Client: The target is the Mn/Fe superoxide dismutase of Porphyromonas gingivalis, with this sequence: MTHELISLPYAVDALAPVISKETVEFHHGKHLKTYVDNLNKLIIGTEFENADLNTIVQKSEGGIFNNAGQTLNHNLYFTQFRPGKGGAPKGKLGEAIDKQFGSFEKFKEEFNTAGTTLFGSGWVWLASDANGKLSIEKEPNAGNPVRKGLNPLLGFDVWEHAYYLTYQNRRADHLKDLWSIVDWDIVESRY

The starting design is an 85-residue minibinder: QELTPAEQLFQKFMRQLERWVQDVKRLKKFDLEEMEKQMELGIEQFAEQVRALGGLPEEEFEQLMRRARRESAERLAELERKQEQ

Predicted starting complex, target first:
């Protein structure tokens, strides 16, 4: 199976100023492309040669896992945003957030705190279990909740390449601003 | 003088640690036990990076890890003092 670099569902400048054109060009066009190319190279001749991406992330180790995990992470990341969206979840996910976290605003505060306090590089994820119970997961490096048997719903990238051109060392400002471009219809569809 | 690859990794770890501490200190509140867990994960990541270099004598690796743990412990104490204020 050949894994492909996803096409962006928007123009490279559409998420500016939250995610600048230059950031999208490097992040999608260089970093994600490299993860995909490495993944395709590394799986040749292995038990994962014809496996789908989720299976590879769940079962692989080492370099295969690192490239597969980052491919999955970025595929979810780039497809959850749309220009001019934001707002709040209104469906079953919104109800679950209100019930479990008290409010959407409290959920955002907890999520941003988790991303700010993750040491080093990685991802912060909203995930659900088989019963629809939500959790906020700190995933270092290439980690993704699918390795824990969880369903990833929304992920923010806290690798410096995700924000350094616009925010430099201000990770918290990056996380605060990302909420304005989240497409909650897409995130809900993952629930 | 040029830094060895191991010293370059240590300096990178120190920059990450210092930036992270400043981010945590800007928060309205934080859980000290969780911050300690995050610091330990950072030390483990640093250890993996140093081991991946290969060829470093165990004595030098242990000295480097003692430095990383000492610096981390100092910053954890700093966070503890911040939380008590």
């Amino acid at each position: 199976m050949t894994h492909e670099l996803i096409s962006l569902p928007y123009a490279v400048d559409a998420l500016a100023p939250v995610i600048s054109k230059e950031t999208v060009e490097f992040h999608h066009g260089k970093h994600l492309k490299t993860y995909v190319d490495n993944l395709n190279k590394l799986i040749i001749g292995t038990e994962f040669e014809n496996a789908d991406l989720n299976t590879i992330v769940q079962k692989s180790e080492g370099g295969i896992f690192n490239n597969a995990g980052q491919t999955l992470n970025h595929n979810l990341y780039f497809t959850q945003f749309r220009p001019g969206k934001g707002g709040a979840p209104k469906g079953k996910l919104g109800e679950a957030i209100d019930k479990q976290f008290g409010s959407f605003e409290k959920f955002k505060e907890e999520f941003n705190t988790a991303g700010t306090t993750l040491f080093g590089s990685g991802w912060v994820w909203l995930a659900s279990d088989a019963n629809g119970k939500l959790s906020i997961e700190k995933e270092p490096n290439a980690g993704n909740p699918v390795r824990k048997g969880l369903n990833p719903l929304l992920g923010f990238d806290v690798w410096e390449h995700a924000y350094y051109l616009t925010y430099q060392n201000r990770r918290a400002d990056h996380l605060k601003d990302l909420w304005s471009i989240v497409d909650w219809d897409i995130v809900e569809s993952r629930y | 003088q040029e830094l060895t690859p191991a010293e370059q990794l240590f300096q990178k770890f120190m920059r990450q640690l210092e930036r992270w501490v400043q981010d945590v200190k800007r928060l309205k509140k934080f859980d000290l036990e969780e911050m300690e867990k995050q610091m330990e994960l950072g030390i483990e990541q640093f250890a993996e990076q140093v081991r991946a270099l290969g060829g470093l004598p165990e004595e030098e690796f242990e000295q480097l890890m003692r430095r990383a743990r000492r610096e981390s412990a100092e910053r954890l104490a700093e966070l503890e003092r911040k939380q008590e204020q």

How does it sit on the target?

Consultant: The structures and every change in binding here are computed, not measured. Residues numbered above 100 belong to the target, and all the others we discuss belong to the binder.

On the binder's first helix, Phe13, Gln16, Leu17 and Trp20 gather around target Phe119, a loop residue. Trp20 also rests against Thr117 and hydrogen-bonds to its backbone, while Arg19 forms a salt bridge with Glu160. On the second helix, Glu34 pairs with target Lys138 and Met35 lies against Thr117. Gln38 contacts Thr117 and Leu118 and hydrogen-bonds to the backbone of Phe119.

Client: Binder Asp23, on the first helix, only grazes target Thr116, Asn169 and Arg171. What is the impact of D23A on binding strength?

Consultant: Predicted binding strength increases, so this variant becomes the baseline, the design to beat. Ala23 keeps just a faint contact with Thr116, so the contacts explain little. One possibility is that the helix benefits from losing aspartate, a poor helix former.

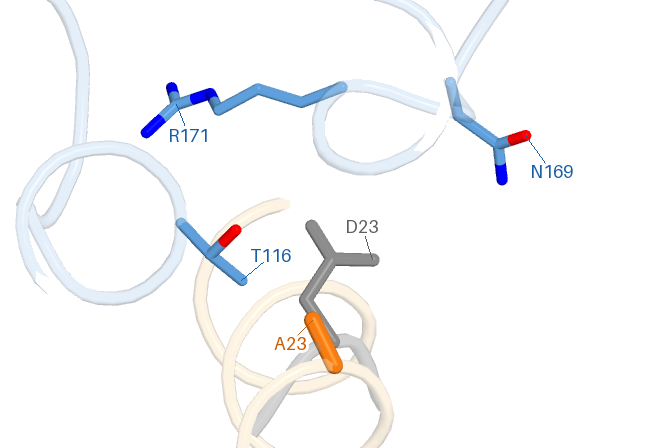
D23A, with the old side chain in gray, the new one in orange, and target Thr116, Asn169 and Arg171 in blue. Here and below, any dashes link polar atoms that lie close in one sampled model; a bond that most other predictions lack is treated as absent in the text.

Client: Binder Trp20 lies against target Thr117 and Phe119 and bonds to the Thr117 backbone. Would W20Q be a gain or a loss?

Consultant: A large predicted loss, so Trp20 stays. Gln20 keeps the hydrogen bond and both neighbors, and binder Arg19, Arg26 and Leu27 even pick up contacts. This suggests that the site needs a broad, nonpolar ring surface, which glutamine cannot supply.

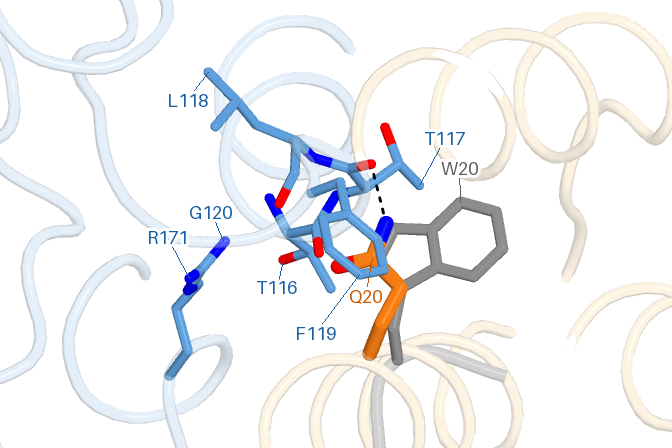
W20Q beside target Thr117, Leu118 and Phe119.

Client: On the second helix, Gln38 hydrogen-bonds to the backbone of target Phe119. Relative to the baseline, would Q38L be expected to raise or lower binding?

Consultant: Lower it, most likely, and by a lot, so it is dropped. The variant cannot be placed reliably on the target, leaving no new contacts to read. Leucine has no amide to bond with that backbone, which may remove an anchor.

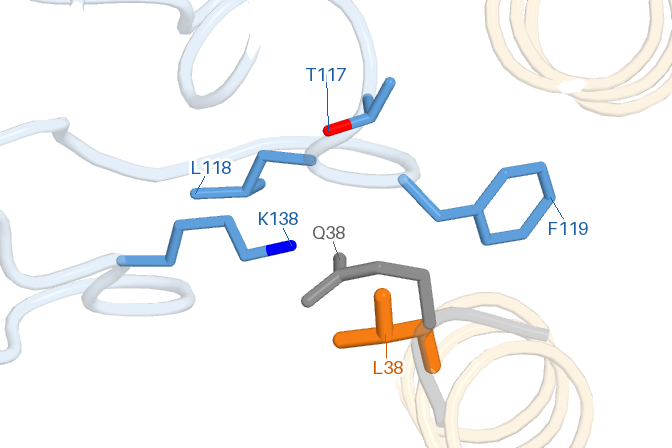
Q38L with target Thr117, Leu118, Phe119 and Lys138.

Client: Binder Ala23 just brushes target Thr116. How should the A23E variant rank against the baseline?

Consultant: About level in predicted binding, and Ala23 is kept. Glu23 skims Thr116 and the stretch from Asn169 to Ala172, while binder Leu27 settles against Thr116. Negative charge seems tolerable here, which fits the helix explanation, since glutamate and alanine both suit helices better than aspartate.

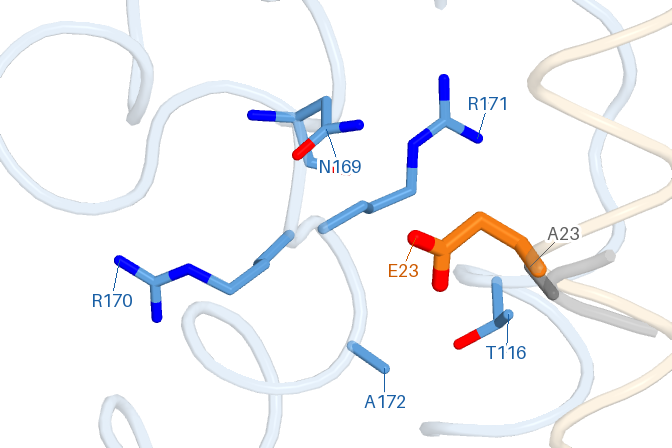
A23E near target Thr116, Asn169, Arg170, Arg171 and Ala172.

Client: Leu27, in a binder loop, lightly touches target Thr113 and Thr117. Does L27K make this a weaker binder?

Consultant: Yes, it is predicted to be far weaker, and Leu27 remains. No dependable bound arrangement emerges, so the cause is uncertain. A long, positively charged side chain may be hard to accommodate beside this target helix.

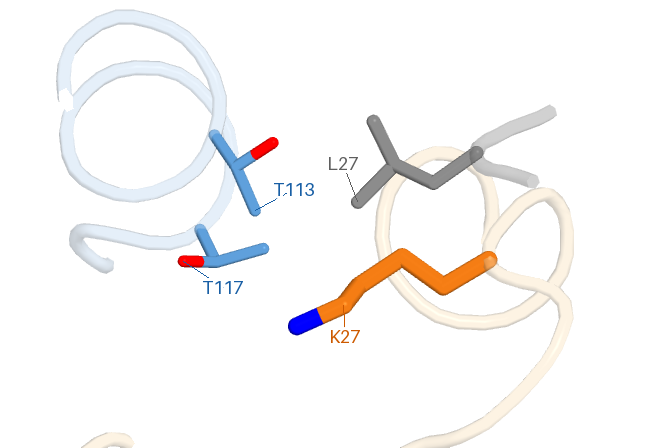
L27K alongside target Thr113 and Thr117.

Client: Gln16, on the first helix, rests against target Phe119. Is Q16E expected to increase affinity?

Consultant: Yes, a large increase is expected, and Q16E joins D23A in the baseline. Glu16 contacts Phe119 and Gly120, hydrogen-bonds to the Gly120 backbone and forms a salt bridge with Arg171. Binder Arg19 trades its bridge to Glu160 for hydrogen bonds to the backbones of Thr116 and Leu118, while Met35 leaves Thr117. The new network probably outweighs two like-charge approaches, Glu16 to Glu160 and Arg19 to Arg171.

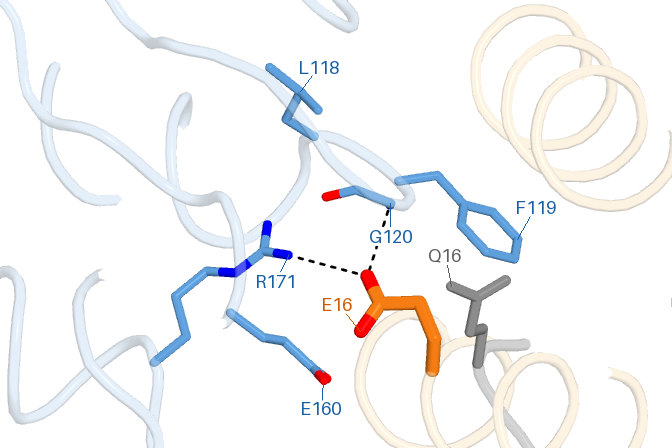
Q16E among target Phe119, Gly120, Glu160 and Arg171.

Client: Lys12, also on the first helix, scarcely reaches target Glu160. What does K12F do to binding strength?

Consultant: Computed binding strength decreases, so Lys12 stays. Phe12 meets target Tyr164, binder Leu27 meets Thr117, and Glu16 is no longer close to Glu160. Those changes look helpful and do not explain the result. Perhaps lysine's charge is useful near these acidic residues.

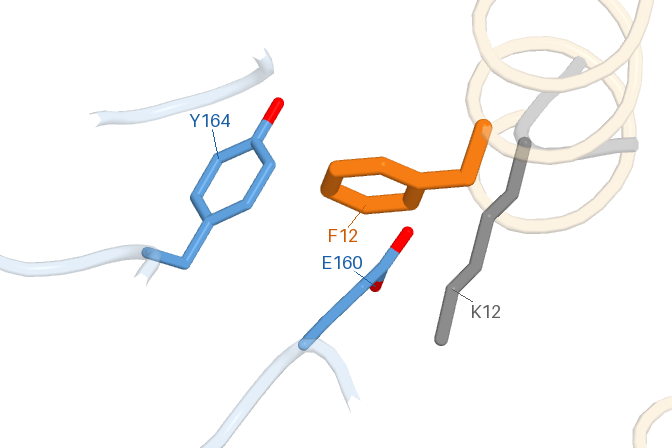
K12F with target Glu160 and Tyr164.

Client: Consider W20F, E34D and A77E together. Trp20 has its contacts with target Thr117 and Phe119, Glu34 now only grazes Lys138, and Ala77, on the third helix, has no lasting target contact. A gain or a loss?

Consultant: Neither one, by prediction, so none is adopted here. Phe20 keeps both neighbors without the backbone bond, Asp34 forms a salt bridge with Lys138, and Glu77 stays off the interface. Binder Met35 and Gln38 gain contact with Thr117, but Ala23 loses its packing against Thr116, and Gln45 its hold on Ser121. The effects may cancel.

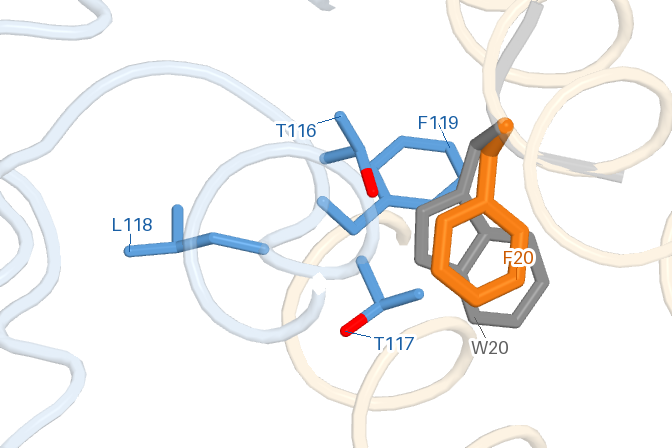
W20F with target Thr116, Thr117, Leu118 and Phe119.

Client: Binder Arg19 bonds to the backbones of target Thr116 and Leu118 and lies against Arg171, another positive residue. Would R19D be expected to raise or lower binding?

Consultant: Lower it, most likely, so Arg19 is retained. Asp19 touches and hydrogen-bonds to Asn169 instead. Binder Met35 and Gln38 gain contacts, but Glu16 loses its grip on Phe119 and Gly120. Arginine's reach and hydrogen-bond donors seem worth more than relief from the charge repulsion.

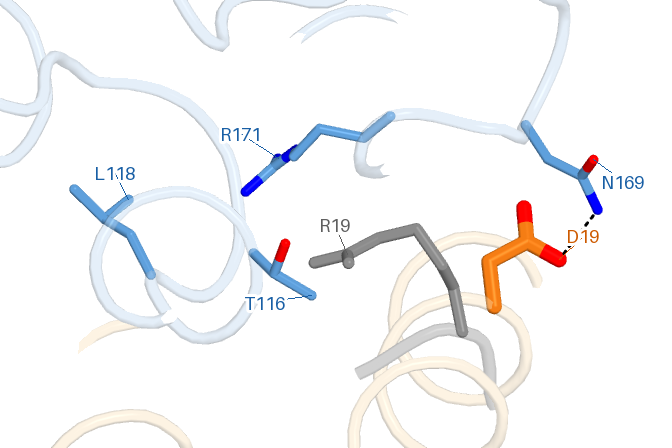
R19D amid target Thr116, Leu118, Asn169 and Arg171.

Client: Gln45, on the second helix, sits against target Ser121 and Asn141, hydrogen-bonding to Asn141 and to the Ser121 backbone. Where should Q45N rank?

Consultant: Below the baseline in predicted binding, so it is set aside. Asn45 hardly reaches Asn141, and binder Ala23 loses its packing against Thr116. Asparagine offers the same amide on a shorter stem, which may leave it poorly partnered, though lost bonds need not be the whole explanation.

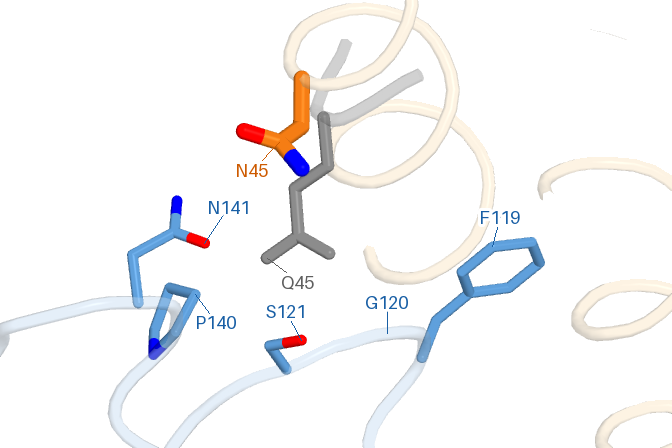
Q45N beside target Ser121, Pro140 and Asn141.

Client: Now take W20F, R26A and E34D. Trp20 contacts target Thr117 and Phe119, Arg26 on the first helix has no stable target partner, and Glu34 brushes Lys138. Does this set make a weaker binder?

Consultant: No, a slightly stronger one in the predictions, and all three mutations enter the baseline. Phe20 lies against Thr117 and Phe119, Asp34 bridges to Lys138, and Ala26 makes no lasting contact. Binder Met35 regains Thr117, while Gln45 loses its packing against Ser121. This variant cannot assign the small gain to any single mutation.

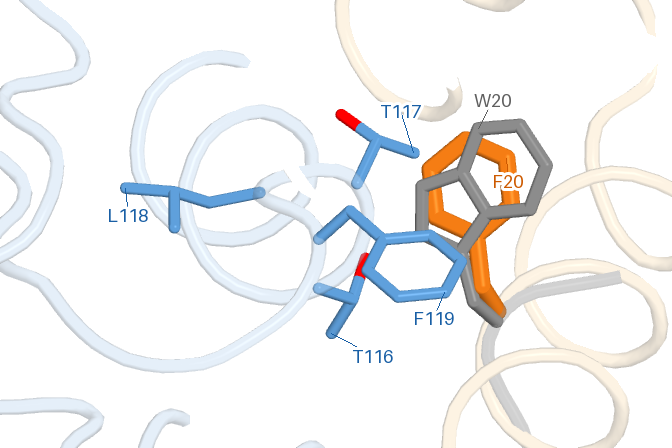
W20F facing the target stretch from Thr116 to Phe119.

Client: Binder Phe20 touches target Thr117 and Phe119, Met35 touches Thr117, and Ala73 on the third helix is off the interface. Are F20W, M35E and A73R together expected to increase affinity?

Consultant: No, little change is expected, and the baseline stands. Trp20 restores the backbone bond to Thr117, Glu35 only skims that residue, and Arg73 finds no steady partner. Binder Arg15 gains a salt bridge with Glu160 and contacts with Tyr164 and Asn169, but Leu27 loses Thr113 and Asp34 loses its bridge. Opposing effects could be hidden here.

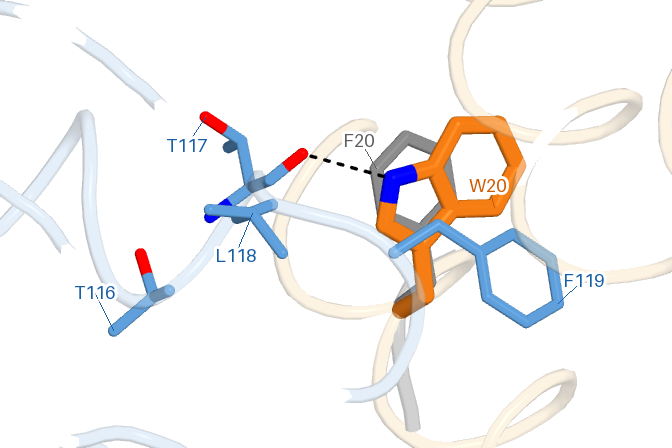
F20W with target Thr116, Thr117, Leu118 and Phe119.

Client: The binder's loop residue Leu27 now rests against target Thr113. What is the impact of L27S?

Consultant: Modelled binding strength is essentially unaffected, and Leu27 is kept. Ser27 grazes Thr113 and Met35 leaves Thr117, but binder Val24 meets Thr117 and Lys28 forms a salt bridge with target Glu109. Leucine thus looks dispensable, and the trouble with L27K more likely comes from lysine itself.

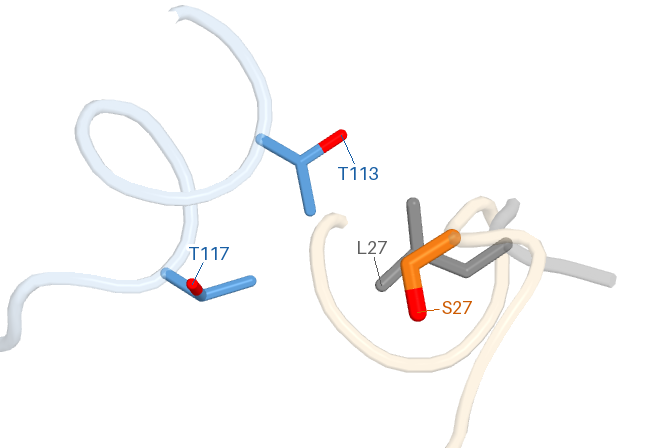
L27S near target Thr113 and Thr117.

Client: With Phe20 lying against target Thr117 and Phe119, would F20W alone be a gain or a loss?

Consultant: A predicted loss, so Phe20 stays. Trp20 adds its bond to the Thr117 backbone and binder Gln38 reaches Lys138, but Arg19 loses both backbone bonds and Ala23 its packing against Thr116. The larger ring may unsettle its neighbors. Isolated in this background, phenylalanine is favored even though it cannot make tryptophan's hydrogen bond.

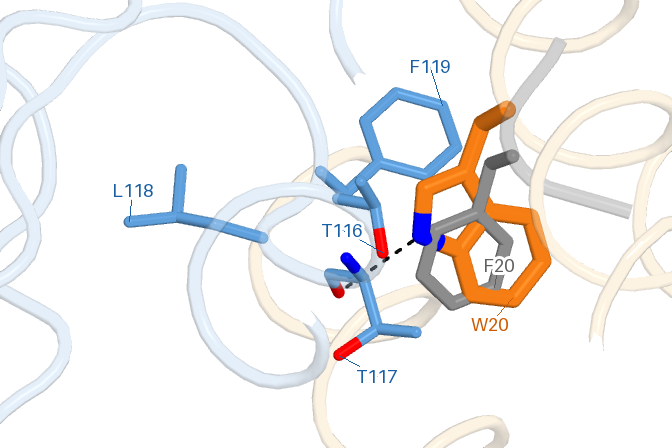
F20W beside the target stretch from Thr116 to Phe119.

Client: Binder Gln38 contacts target Thr117 and Leu118 and bonds to the Phe119 backbone. Would Q38F be expected to raise or lower binding?

Consultant: Lower it sharply, most likely, so Gln38 remains. Phe38 lies against Lys138 instead. Binder Arg15 gains a hydrogen bond to Tyr164, but the Asp34 salt bridge goes, as does the packing of Leu27 and Met35. Both leucine and phenylalanine fare badly here, suggesting that this spot needs a polar partner for the target backbone.

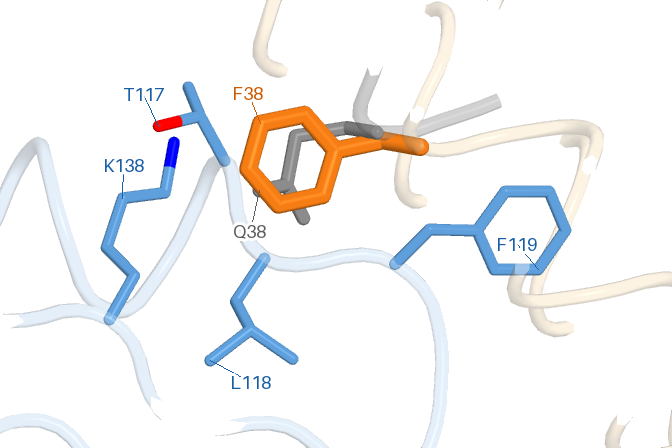
Q38F among target Thr117, Leu118, Phe119 and Lys138.

Client: Binder Glu16 engages target Phe119, Gly120 and Arg171, and sits near the like-charged Glu160. How should E16K rank against the baseline?

Consultant: Far below it in predicted binding, so Glu16 is kept. Lys16 retains only the Phe119 contact, and binder Arg19 returns to Glu160, giving up its backbone bonds. That resembles the arrangement with Gln16. A negative charge here probably both engages Arg171 and helps position Arg19.

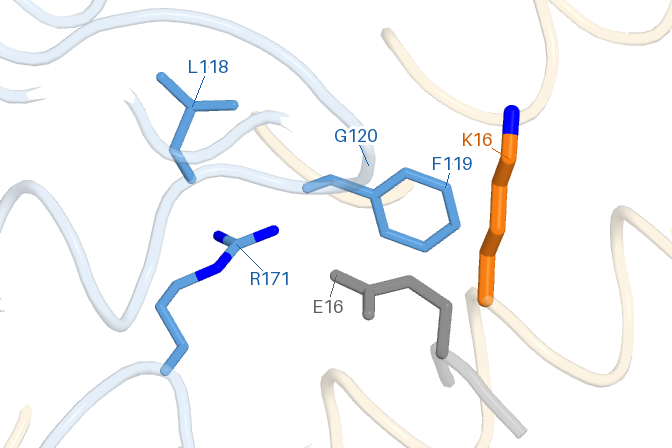
E16K with target Leu118, Phe119, Gly120 and Arg171.

Client: Binder Gln45 hydrogen-bonds to target Asn141 and the Ser121 backbone. Does Q45Y weaken binding?

Consultant: No, predicted binding is about unchanged, and the baseline keeps Gln45. Tyr45 makes neither bond and only brushes Asn141, so those bonds appear not to be essential. The contacts do not explain why tyrosine is tolerated while asparagine is not.

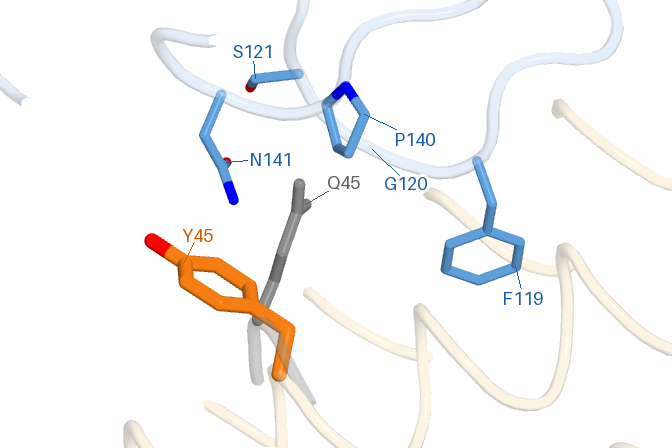
Q45Y alongside target Ser121, Pro140 and Asn141.

Client: Val24 on the first helix grazes target Thr117, Met35 rests against it, and Gln45 bonds to Ser121 and Asn141. Are V24T, M35I and Q45N together expected to increase affinity?

Consultant: No, a decrease is expected, and none is adopted. Thr24 still grazes Thr117, Ile35 has no lasting contact and Asn45 scarcely reaches Asn141, although binder Leu41 gains contact with Pro140. Q45N may contribute, given its result alone, but the other two mutations are not isolated.

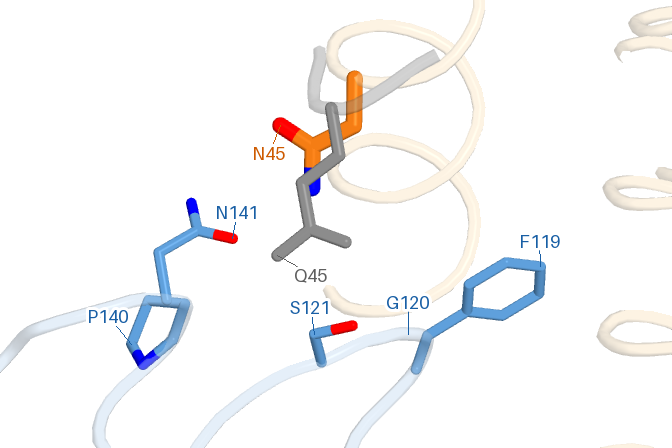
Q45N with target Gly120, Ser121, Pro140 and Asn141.

Client: Which design is best overall?

Consultant: The one carrying Q16E, W20F, D23A, R26A and E34D: QELTPAEQLFQKFMRELERFVQAVKALKKFDLEDMEKQMELGIEQFAEQVRALGGLPEEEFEQLMRRARRESAERLAELERKQEQ

It is predicted to bind far better than the starting design, and its interface is modelled with confidence.

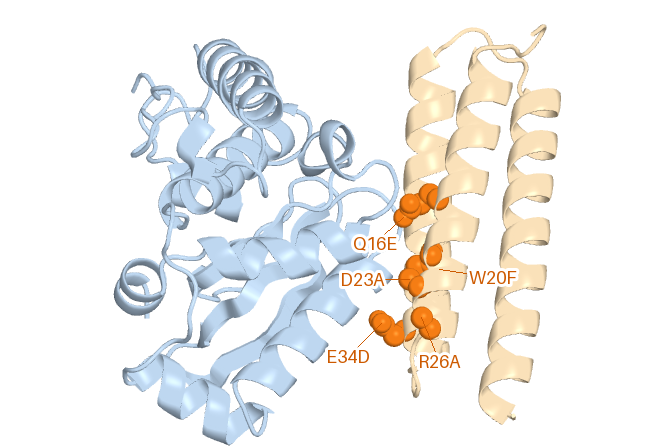
The whole final complex, with the target in pale blue, the binder in pale orange and the side chains that differ from the start as orange spheres.

Client: So what does this target want from a binder?

Consultant: The predictions favor a nonpolar cluster around target Phe119, made by binder Phe13, Leu17 and an aromatic ring at position 20, preferably phenylalanine. Around it, they favor polar side chains that reach the target's backbone: Glu16 for Gly120, with a salt bridge to Arg171, Arg19 for Thr116 and Leu118, and Gln38 for Phe119.

The edges are more forgiving. Binder position 23 accepts alanine or glutamate, 27 leucine or serine, and 45 glutamine or tyrosine. Asp34 pairs with target Lys138 and Met35 covers Thr117, though their separate worth is unresolved.

The predictions argue most strongly against lysine at binder position 16 or 27, glutamine at 20, and hydrophobic replacements at 38. They also disfavor phenylalanine at 12, aspartate at 19 or 23, and asparagine at 45.